Nanobody variants against a bacterial ParE-like toxin

The target is a ParE-like toxin domain-containing protein from a bacterial type II toxin-antitoxin system.

Target sequence: MSYKDSYHPRVKSDLKKIDIGAAREIHDIHVEIILKNPYVPEELYGDLKGVRSYHFKKNKVDYRIAYSINDNEKVIYFLMIGKRENFYEILRRRLT

Starting nanobody, numbered sequentially along the chain: EVQLVESGGGLVQAGGSLRLSCVASGIFISWFELAWYRQPPGNERDWVATIRGTSQQYADSVKGRFTVSRDNAKNTLYLQMNSLEPEDTATYYCWDEFGEIWGQGTLVTVSS

This is the structural model for those sequences.
Amino acid sequence: MSYKDSYHPRVKSDLKKIDIGAAREIHDIHVEIILKNPYVPEELYGDLKGVRSYHFKKNKVDYRIAYSINDNEKVIYFLMIGKRENFYEILRRRLT
Amino acid sequence: EVQLVESGGGLVQAGGSLRLSCVASGIFISWFELAWYRQPPGNERDWVATIRGTSQQYADSVKGRFTVSRDNAKNTLYLQMNSLEPEDTATYYCWDEFGEIWGQGTLVTVSS
Repeated sequence: MSYKDSYHPRVKSDLKKIDIGAAREIHDIHVEIILKNPYVPEELYGDLKGVRSYHFKKNKVDYRIAYSINDNEKVIYFLMIGKRENFYEILRRRLT
Repeated sequence: EVQLVESGGGLVQAGGSLRLSCVASGIFISWFELAWYRQPPGNERDWVATIRGTSQQYADSVKGRFTVSRDNAKNTLYLQMNSLEPEDTATYYCWDEFGEIWGQGTLVTVSS
């Protein structure tokens, strides 16, 4: 698998709000899972079509990682990382 | 509190080697770009090397002699400096893009 990661400018801010242990786990485990199998996580509907959402739990907190796939360039573009609460509402605002 | 702390500087003879470390606390530094800079006495701070993901870049003056690397488990950036020259004498600083922060610097003196 040869996908590269890239990040929306606001993902840096997202990661600063996340516990350091969770940020490390996202980097070492969950991003790697996405890069290896980017089509497995669920594609979203409607105005978020083309965006996929990866879910995981850590310390009883539900996290979401939203991304899109540029298959021509072999790049996964990470759009947002955060907790479940209001995630898709905030994501819509980020993308408009 | 976010901090970067450099260490490993000292006095070394030309042709020698040193390994610098930059340890981070309060932030996980491997997400984005990490870099080494150096400031020779009486001069501006110059870029030395950058690591982002698996990609490394080097200033022409250090290519083939210096190697930048990191250890994610230790939250640490390294600079391996070989074949040192008097012109490498400087205070060496690490910089972290994620935290937008500099370390305090570590002095390297290369004598002939």

All structures and binding changes here are computed predictions, not laboratory measurements.

The first variant, W31F + G53R + F98L, is expected to help greatly. In the binder's CDR2, Gly53 has no lasting contact, whereas Arg53 forms salt bridges with target Asp5 and Glu32, hydrogen-bonds to the His27 backbone and lies against His27 and Val31. In CDR1, Phe31 keeps the tryptophan's contacts with target Tyr7, Leu15, Ile26 and His27, but loses Val31 and a hydrogen bond to the Ala23 backbone. In CDR3, Leu98 still meets target Lys12, Leu15 and Lys16, without the backbone hydrogen bond to Lys16. The new charge pairing is the likeliest source of the gain, though it is not tested alone. All three changes carry forward.

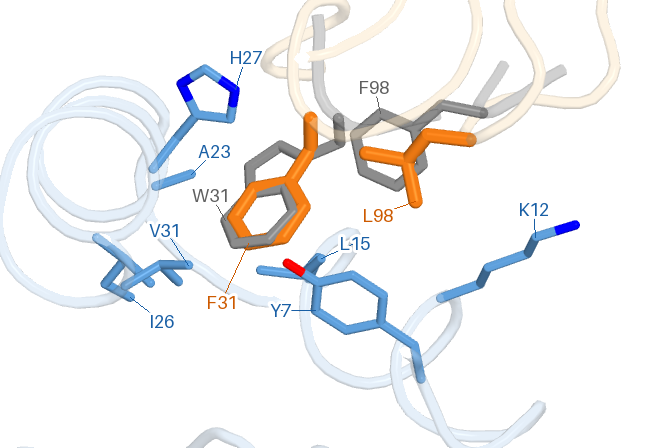
W31F and F98L near target Tyr7, Lys12, Leu15 and His27, with old side chains in gray, new ones in orange and target residues in blue. Each close-up shows one of several predicted models, with close polar atoms joined by dashes; the description keeps to bonds found in a majority of the models.

I27D + L98R is expected to hurt badly, and the complex cannot be modelled reliably. Binder Ile27 only grazes target Ile20 in the best design so far, while Leu98 rests against target Lys12, Leu15 and Lys16. An arginine there would bring positive charge up to the lysines, so repulsion is a plausible cause.

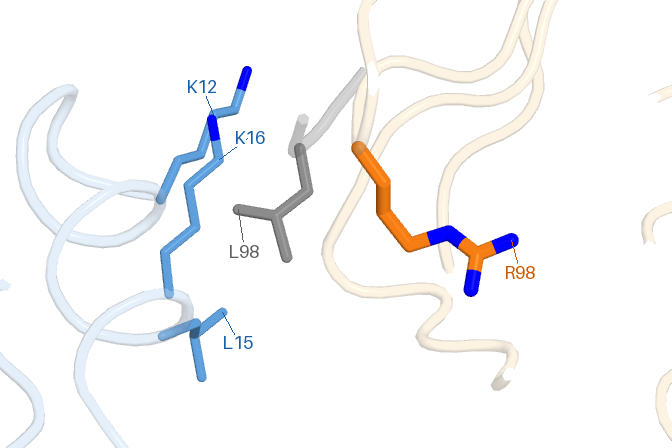
L98R beside target Lys12, Leu15 and Lys16.

With F28V + F32L + E97D, binding is expected to suffer heavily, again with no dependable structure. Binder Phe28 covers target Ala23, Arg24 and His27, Phe32 covers Tyr7, Lys12 and Leu15, and Glu97 pairs with Lys12. All three side chains get smaller, but which change or combination matters is unclear.

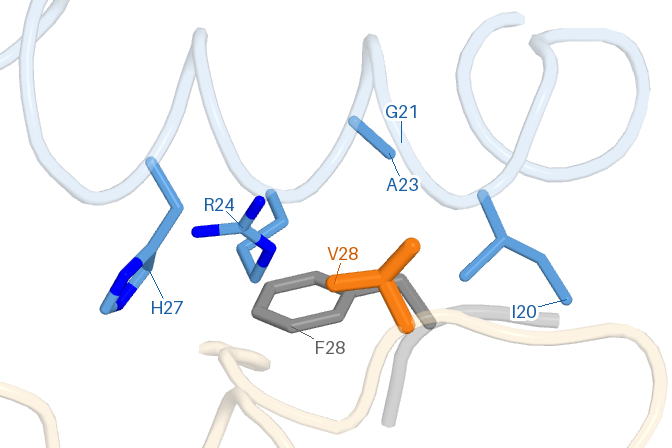
F28V near target Ala23, Arg24 and His27, with the variant superimposed on the earlier design's pose.

S30G + F32L + Q57K is also expected to hurt a great deal. The binder's backbone hydrogen bond from position 30 to target His27 fades to a light touch, Leu32 keeps none of the phenylalanine's contacts, and position 57 stays out of contact. Binder Asn72 lets go of target Arg24 and Asp28, while Ile27 picks up target Leu15 and Lys16. This suggests that the binder has shifted.

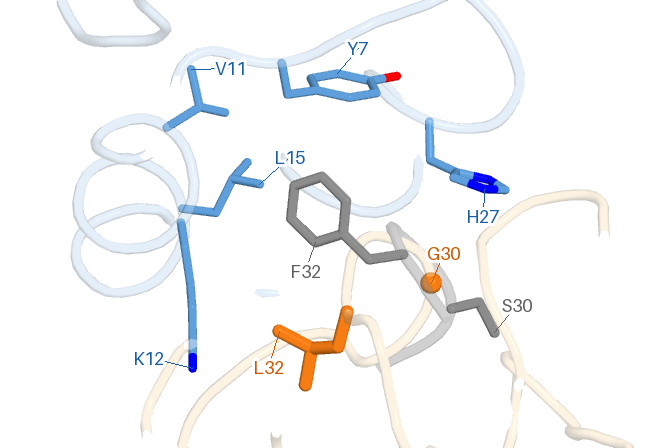
F32L and S30G with target Tyr7, Lys12, Leu15 and His27.

A large drop in binding is expected from S30Y + F32Y + G99L. Binder Tyr30 leans on target His27 in place of the backbone hydrogen bond. Tyr32 keeps target Tyr7 but loses Lys12 and Leu15, perhaps because its hydroxyl fits poorly on this largely nonpolar patch. Binder Leu99 only brushes target Lys16, which Leu98 no longer reaches.

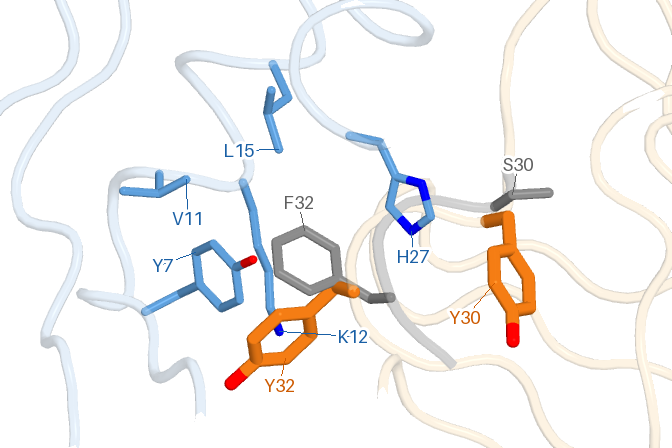
F32Y and S30Y with target Tyr7, Lys12, Leu15 and His27.

F28V + R53S is expected to hurt severely and yields no trustworthy complex. Valine offers less surface than binder Phe28 to target Ala23, Arg24 and His27. Serine, short and neutral, cannot reproduce the salt bridges from binder Arg53 to target Asp5 and Glu32, which seems the more serious loss.

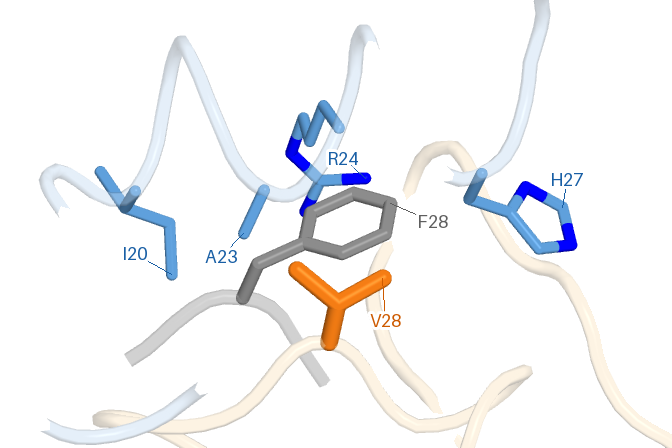
F28V beside target Ile20, Ala23, Arg24 and His27.

For G26L + F32M + R53H, the expectation is much weaker binding, and the binder's placement is uncertain. Binder Gly26 only skims target Ile20, and methionine removes the ring that Phe32 sets against target Tyr7, Lys12 and Leu15. Histidine at binder position 53 is shorter than arginine and mostly uncharged, so it probably cannot hold target Asp5 and Glu32.

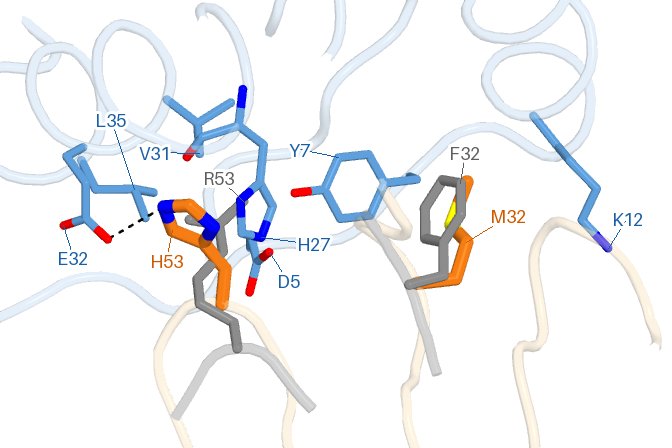
R53H and F32M among target Asp5, Tyr7, Lys12 and Glu32.

F28V + S30G is expected to help. Binder Val28 reaches the same target residues as the phenylalanine, Ala23, Arg24 and His27, so a ring seems unnecessary. Gly30 gives up the backbone hydrogen bond to target His27. Elsewhere, binder Phe32 gains contact with target Val11, Arg53 with Asp5 and Glu100 with Lys12, while Arg53 eases off the His27 side chain and Asn72 loses some contact with Arg24. A smaller CDR1 may let the binder settle differently. Both changes have appeared in poorer variants, so their company evidently matters. This becomes the best design so far.

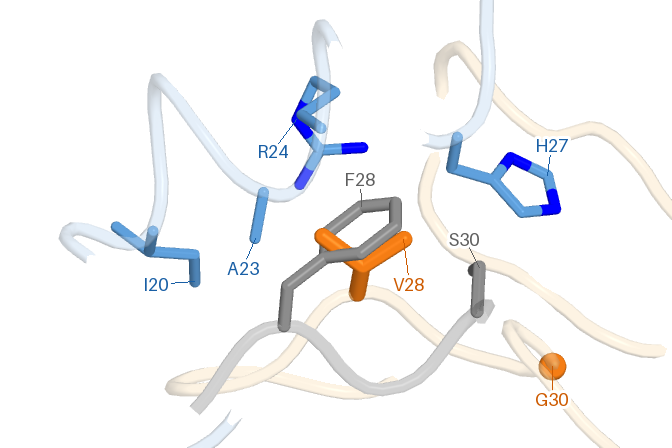
F28V and S30G beside target Ala23, Arg24 and His27.

G30D + R53K + E100R is expected to do substantial harm, leaving no credible model of the complex. Binder Glu100 forms salt bridges with target Lys12 and Lys16, and arginine would turn that attraction into repulsion. Lys53 keeps its charge but lacks the broad guanidinium group that engages target Asp5 and Glu32, and Asp30 adds a charge beside target His27. Any of these could contribute.

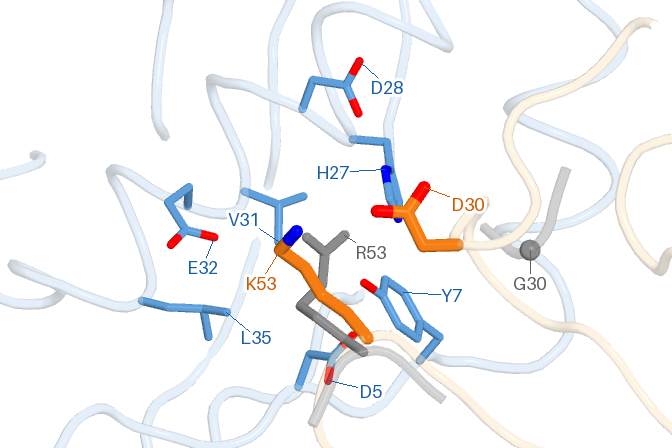
R53K and G30D near target Asp5, His27, Asp28 and Glu32.

G26Y + I27D + L98Y is expected to hurt considerably. It does make new contacts: binder Tyr26 rests on target Ile20, and Asp27 forms a salt bridge with target Arg24. But binder Tyr98 leaves target Lys12 for Lys16 and Ile20, Ile29 moves onto target Ile20 and Ala23, and Val28 loses Ala23, Arg24 and His27. The binder appears to have slid, and the new contacts do not seem to repay that.

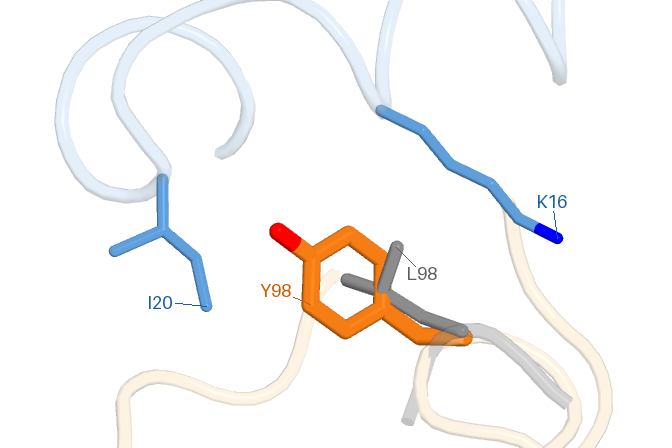
L98Y by target Lys16 and Ile20, with the old binder superimposed on the new pose.

An improvement in binding is expected from I29L + F32L + R52T. Binder Leu29 makes faint contact with target Arg24, where isoleucine had none, and position 52 has no regular contact before or after. Leu32 keeps target Tyr7 and Lys12 but drops Val11 and Leu15, and binder Leu98 loses target Lys16. These contacts do not explain the gain, although they show that Leu32 can stay at the interface in this background. The three changes are kept.

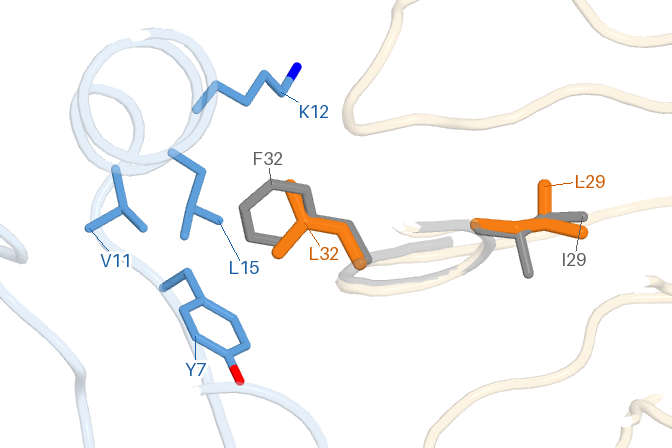
F32L and I29L, with target Tyr7, Val11, Lys12 and Leu15.

V28P + E97D + G99S is expected to hurt sharply. Binder Pro28 keeps target Ala23 and Arg24 but trades His27 for Ile20. Asp97 retains the salt bridge to target Lys12 and adds a backbone hydrogen bond to it, while Ser99 just reaches target Lys16. Little is visibly lost, so the cause is uncertain. Proline and the removal of a glycine may both constrain the loops unfavorably.

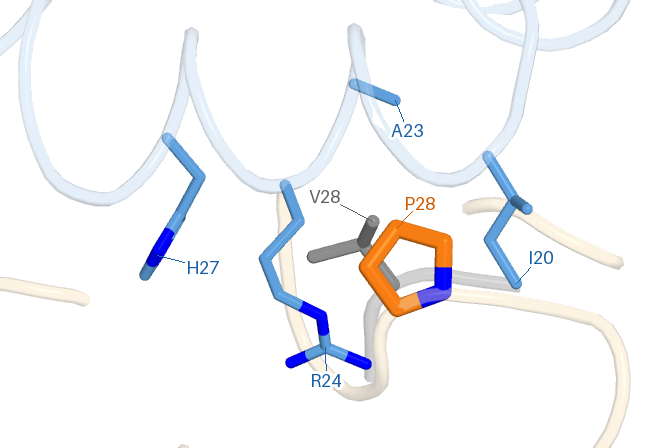
V28P beside target Ile20, Ala23, Arg24 and His27.

G26V + E97W is expected to be very damaging, and no reliable complex emerges. Valine adds bulk where binder Gly26 passes close to target Ile20. Tryptophan replaces binder Glu97 with a large neutral ring that cannot form the salt bridge to target Lys12, a likely reason for the loss.

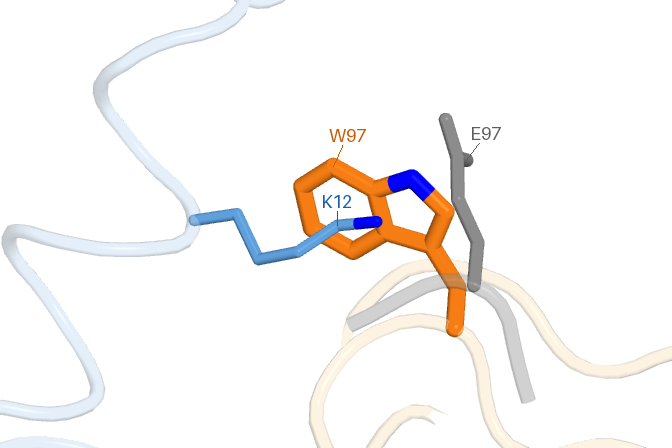
E97W next to target Lys12.

L34F + Q57K + E97D is expected to help. Binder positions 34 and 57 have no persistent target contact with either residue. Asp97 keeps the salt bridge to target Lys12 and exchanges the glutamate's side-chain packing for a backbone hydrogen bond. The shorter acid may draw CDR3 closer, but E97D also appears in two much poorer variants, and an indirect effect of Phe34 or Lys57 is possible. The variant becomes the best design so far.

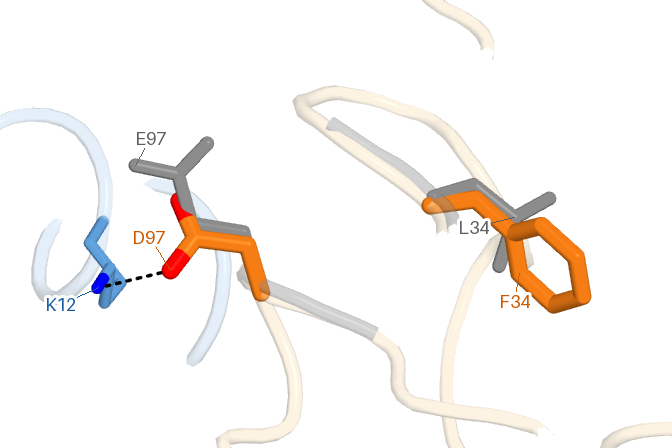
E97D and L34F, with target Lys12.

With L32F + R53S + E100D, binding is expected to fall steeply. Binder Phe32 regains target Leu15, but Ser53 manages only a hydrogen bond to target Asp5, losing the salt bridges and the contacts with His27 and Val31. Binder Asp100 no longer reaches target Lys12 or Lys16. Unlike position 97, position 100 seems to need glutamate's extra length.

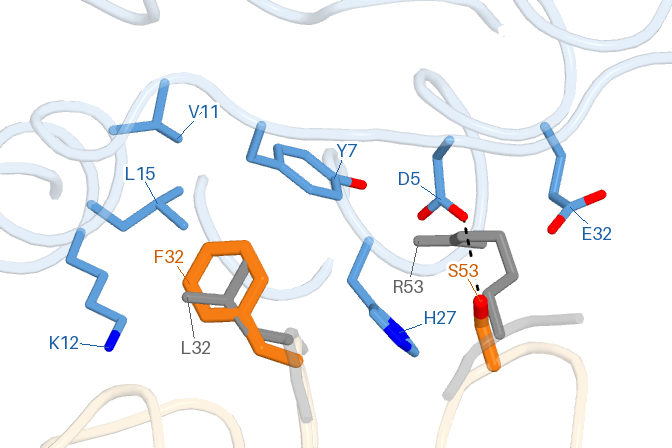
R53S and L32F among target Asp5, Tyr7, Leu15 and Glu32.

F31L + L32F + D97E is expected to hurt markedly, with no convincing bound arrangement. Two of the changes restore residues present in earlier well-modelled designs, so suspicion falls on F31L. Binder Phe31 sits among target Tyr7, Leu15, Ile26 and His27, and leucine may fill that space too poorly.

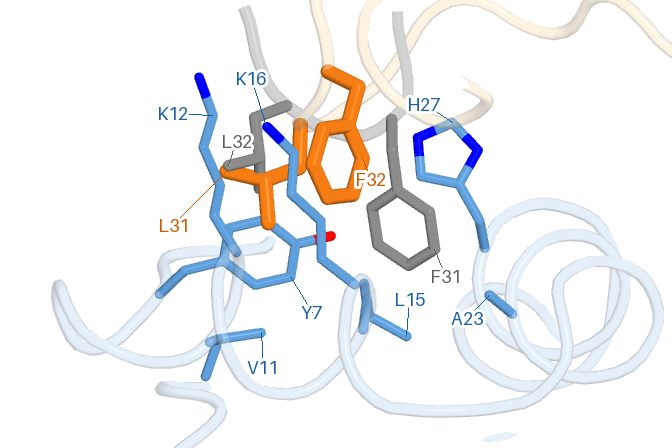
F31L and L32F near target Tyr7, Lys12, Leu15 and His27.

Much weaker binding is also expected for L29Q + F31Y, whose docking is uncertain. Binder Leu29 has only marginal contact with target Arg24, though a polar replacement could disturb CDR1. Tyr31 keeps the ring but would carry a hydroxyl toward target Leu15 and Ile26, where it may lack room or a hydrogen-bonding partner.

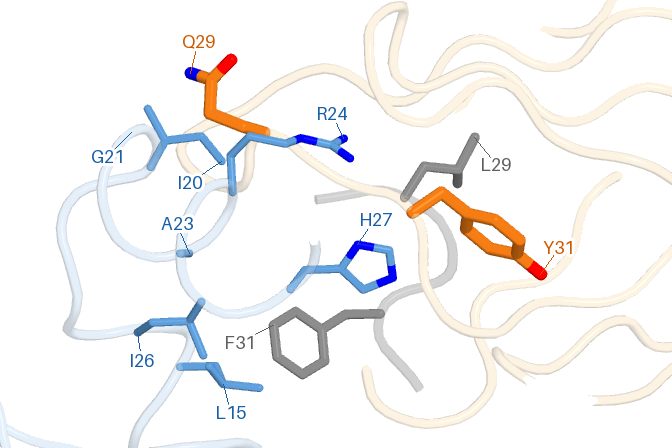
F31Y and L29Q near target Leu15, Arg24, Ile26 and His27, with the variant superimposed on the earlier design's pose.

F31G + L32N + R53L is expected to hurt greatly and gives no dependable structure. Glycine removes the binder's ring from target Leu15 and Ile26, asparagine puts a polar group against target Tyr7, and leucine cannot pair with target Asp5 or Glu32. Nonpolar packing and charge pairing probably fail together.

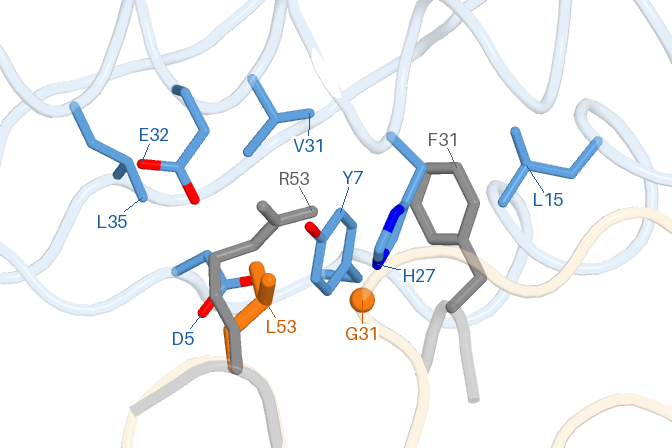
R53L and F31G near target Asp5, Tyr7, Leu15 and Glu32, with the variant superimposed on the earlier design's pose.

E33P + R53S + E100D is expected to carry a heavy cost, and the binder cannot be placed reliably. Binder Glu33 has no regular target contact, but proline could distort the backbone next to Phe31 and Leu32. The other two changes probably again break the salt bridges to target Asp5 and Glu32 and to Lys12 and Lys16.

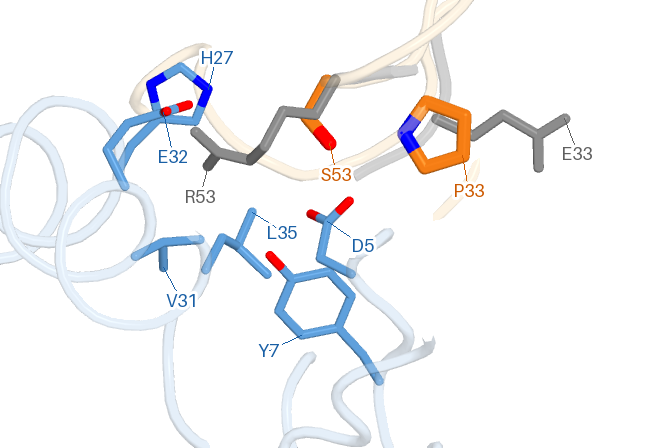
R53S and E33P near target Asp5, His27, Val31 and Glu32, with the variant superimposed on the earlier design's pose.

The best design overall carries F28V + I29L + S30G + W31F + F32L + L34F + R52T + G53R + Q57K + E97D + F98L. It is predicted to bind far better than the starting nanobody, and its interface is modelled with confidence.

Final sequence: EVQLVESGGGLVQAGGSLRLSCVASGIVLGFLEFAWYRQPPGNERDWVATITRTSQKYADSVKGRFTVSRDNAKNTLYLQMNSLEPEDTATYYCWDDLGEIWGQGTLVTVSS

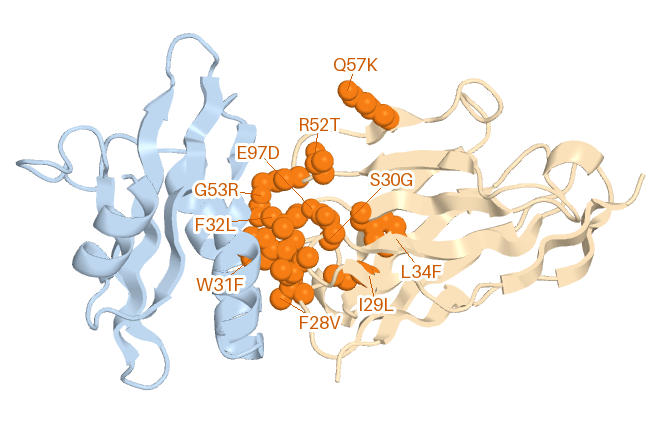
The whole final complex, with the target in pale blue, the binder in pale orange and side chains that differ from the start as orange spheres.

The predictions favor a binder that fills the target's nonpolar patch and matches the charges on either side, although every variant combines changes and single-position preferences remain inferences. At the center, they favor phenylalanine at binder position 31, against target Tyr7, Leu15, Ile26 and His27. Modest hydrophobic side chains suit the surroundings: Val28 on target Ala23, Arg24 and His27, Leu32 on Tyr7 and Lys12, and Leu98 on Lys12 and Leu15. Target Asp5 and Glu32 are best met by arginine at binder position 53, while target Lys12 and Lys16 call for acids, with Asp97 reaching Lys12 and the longer Glu100 reaching both. The binder's framework adds hydrogen bonds, from Arg70 to target His27, Asn72 to Arg24 and Asp28, and Asn75 to Arg24.

The predictions disfavor replacing binder Arg53, even with lysine, and swapping Phe31 for leucine, tyrosine or glycine. They also argue against arginine near the target's lysines, removing the acid at binder position 97, shortening Glu100, introducing proline into CDR1 and enlarging Gly26 or Gly99. Extra contacts alone do not guarantee better predicted binding, and changes such as F28V, F32L and E97D are favored only in certain combinations.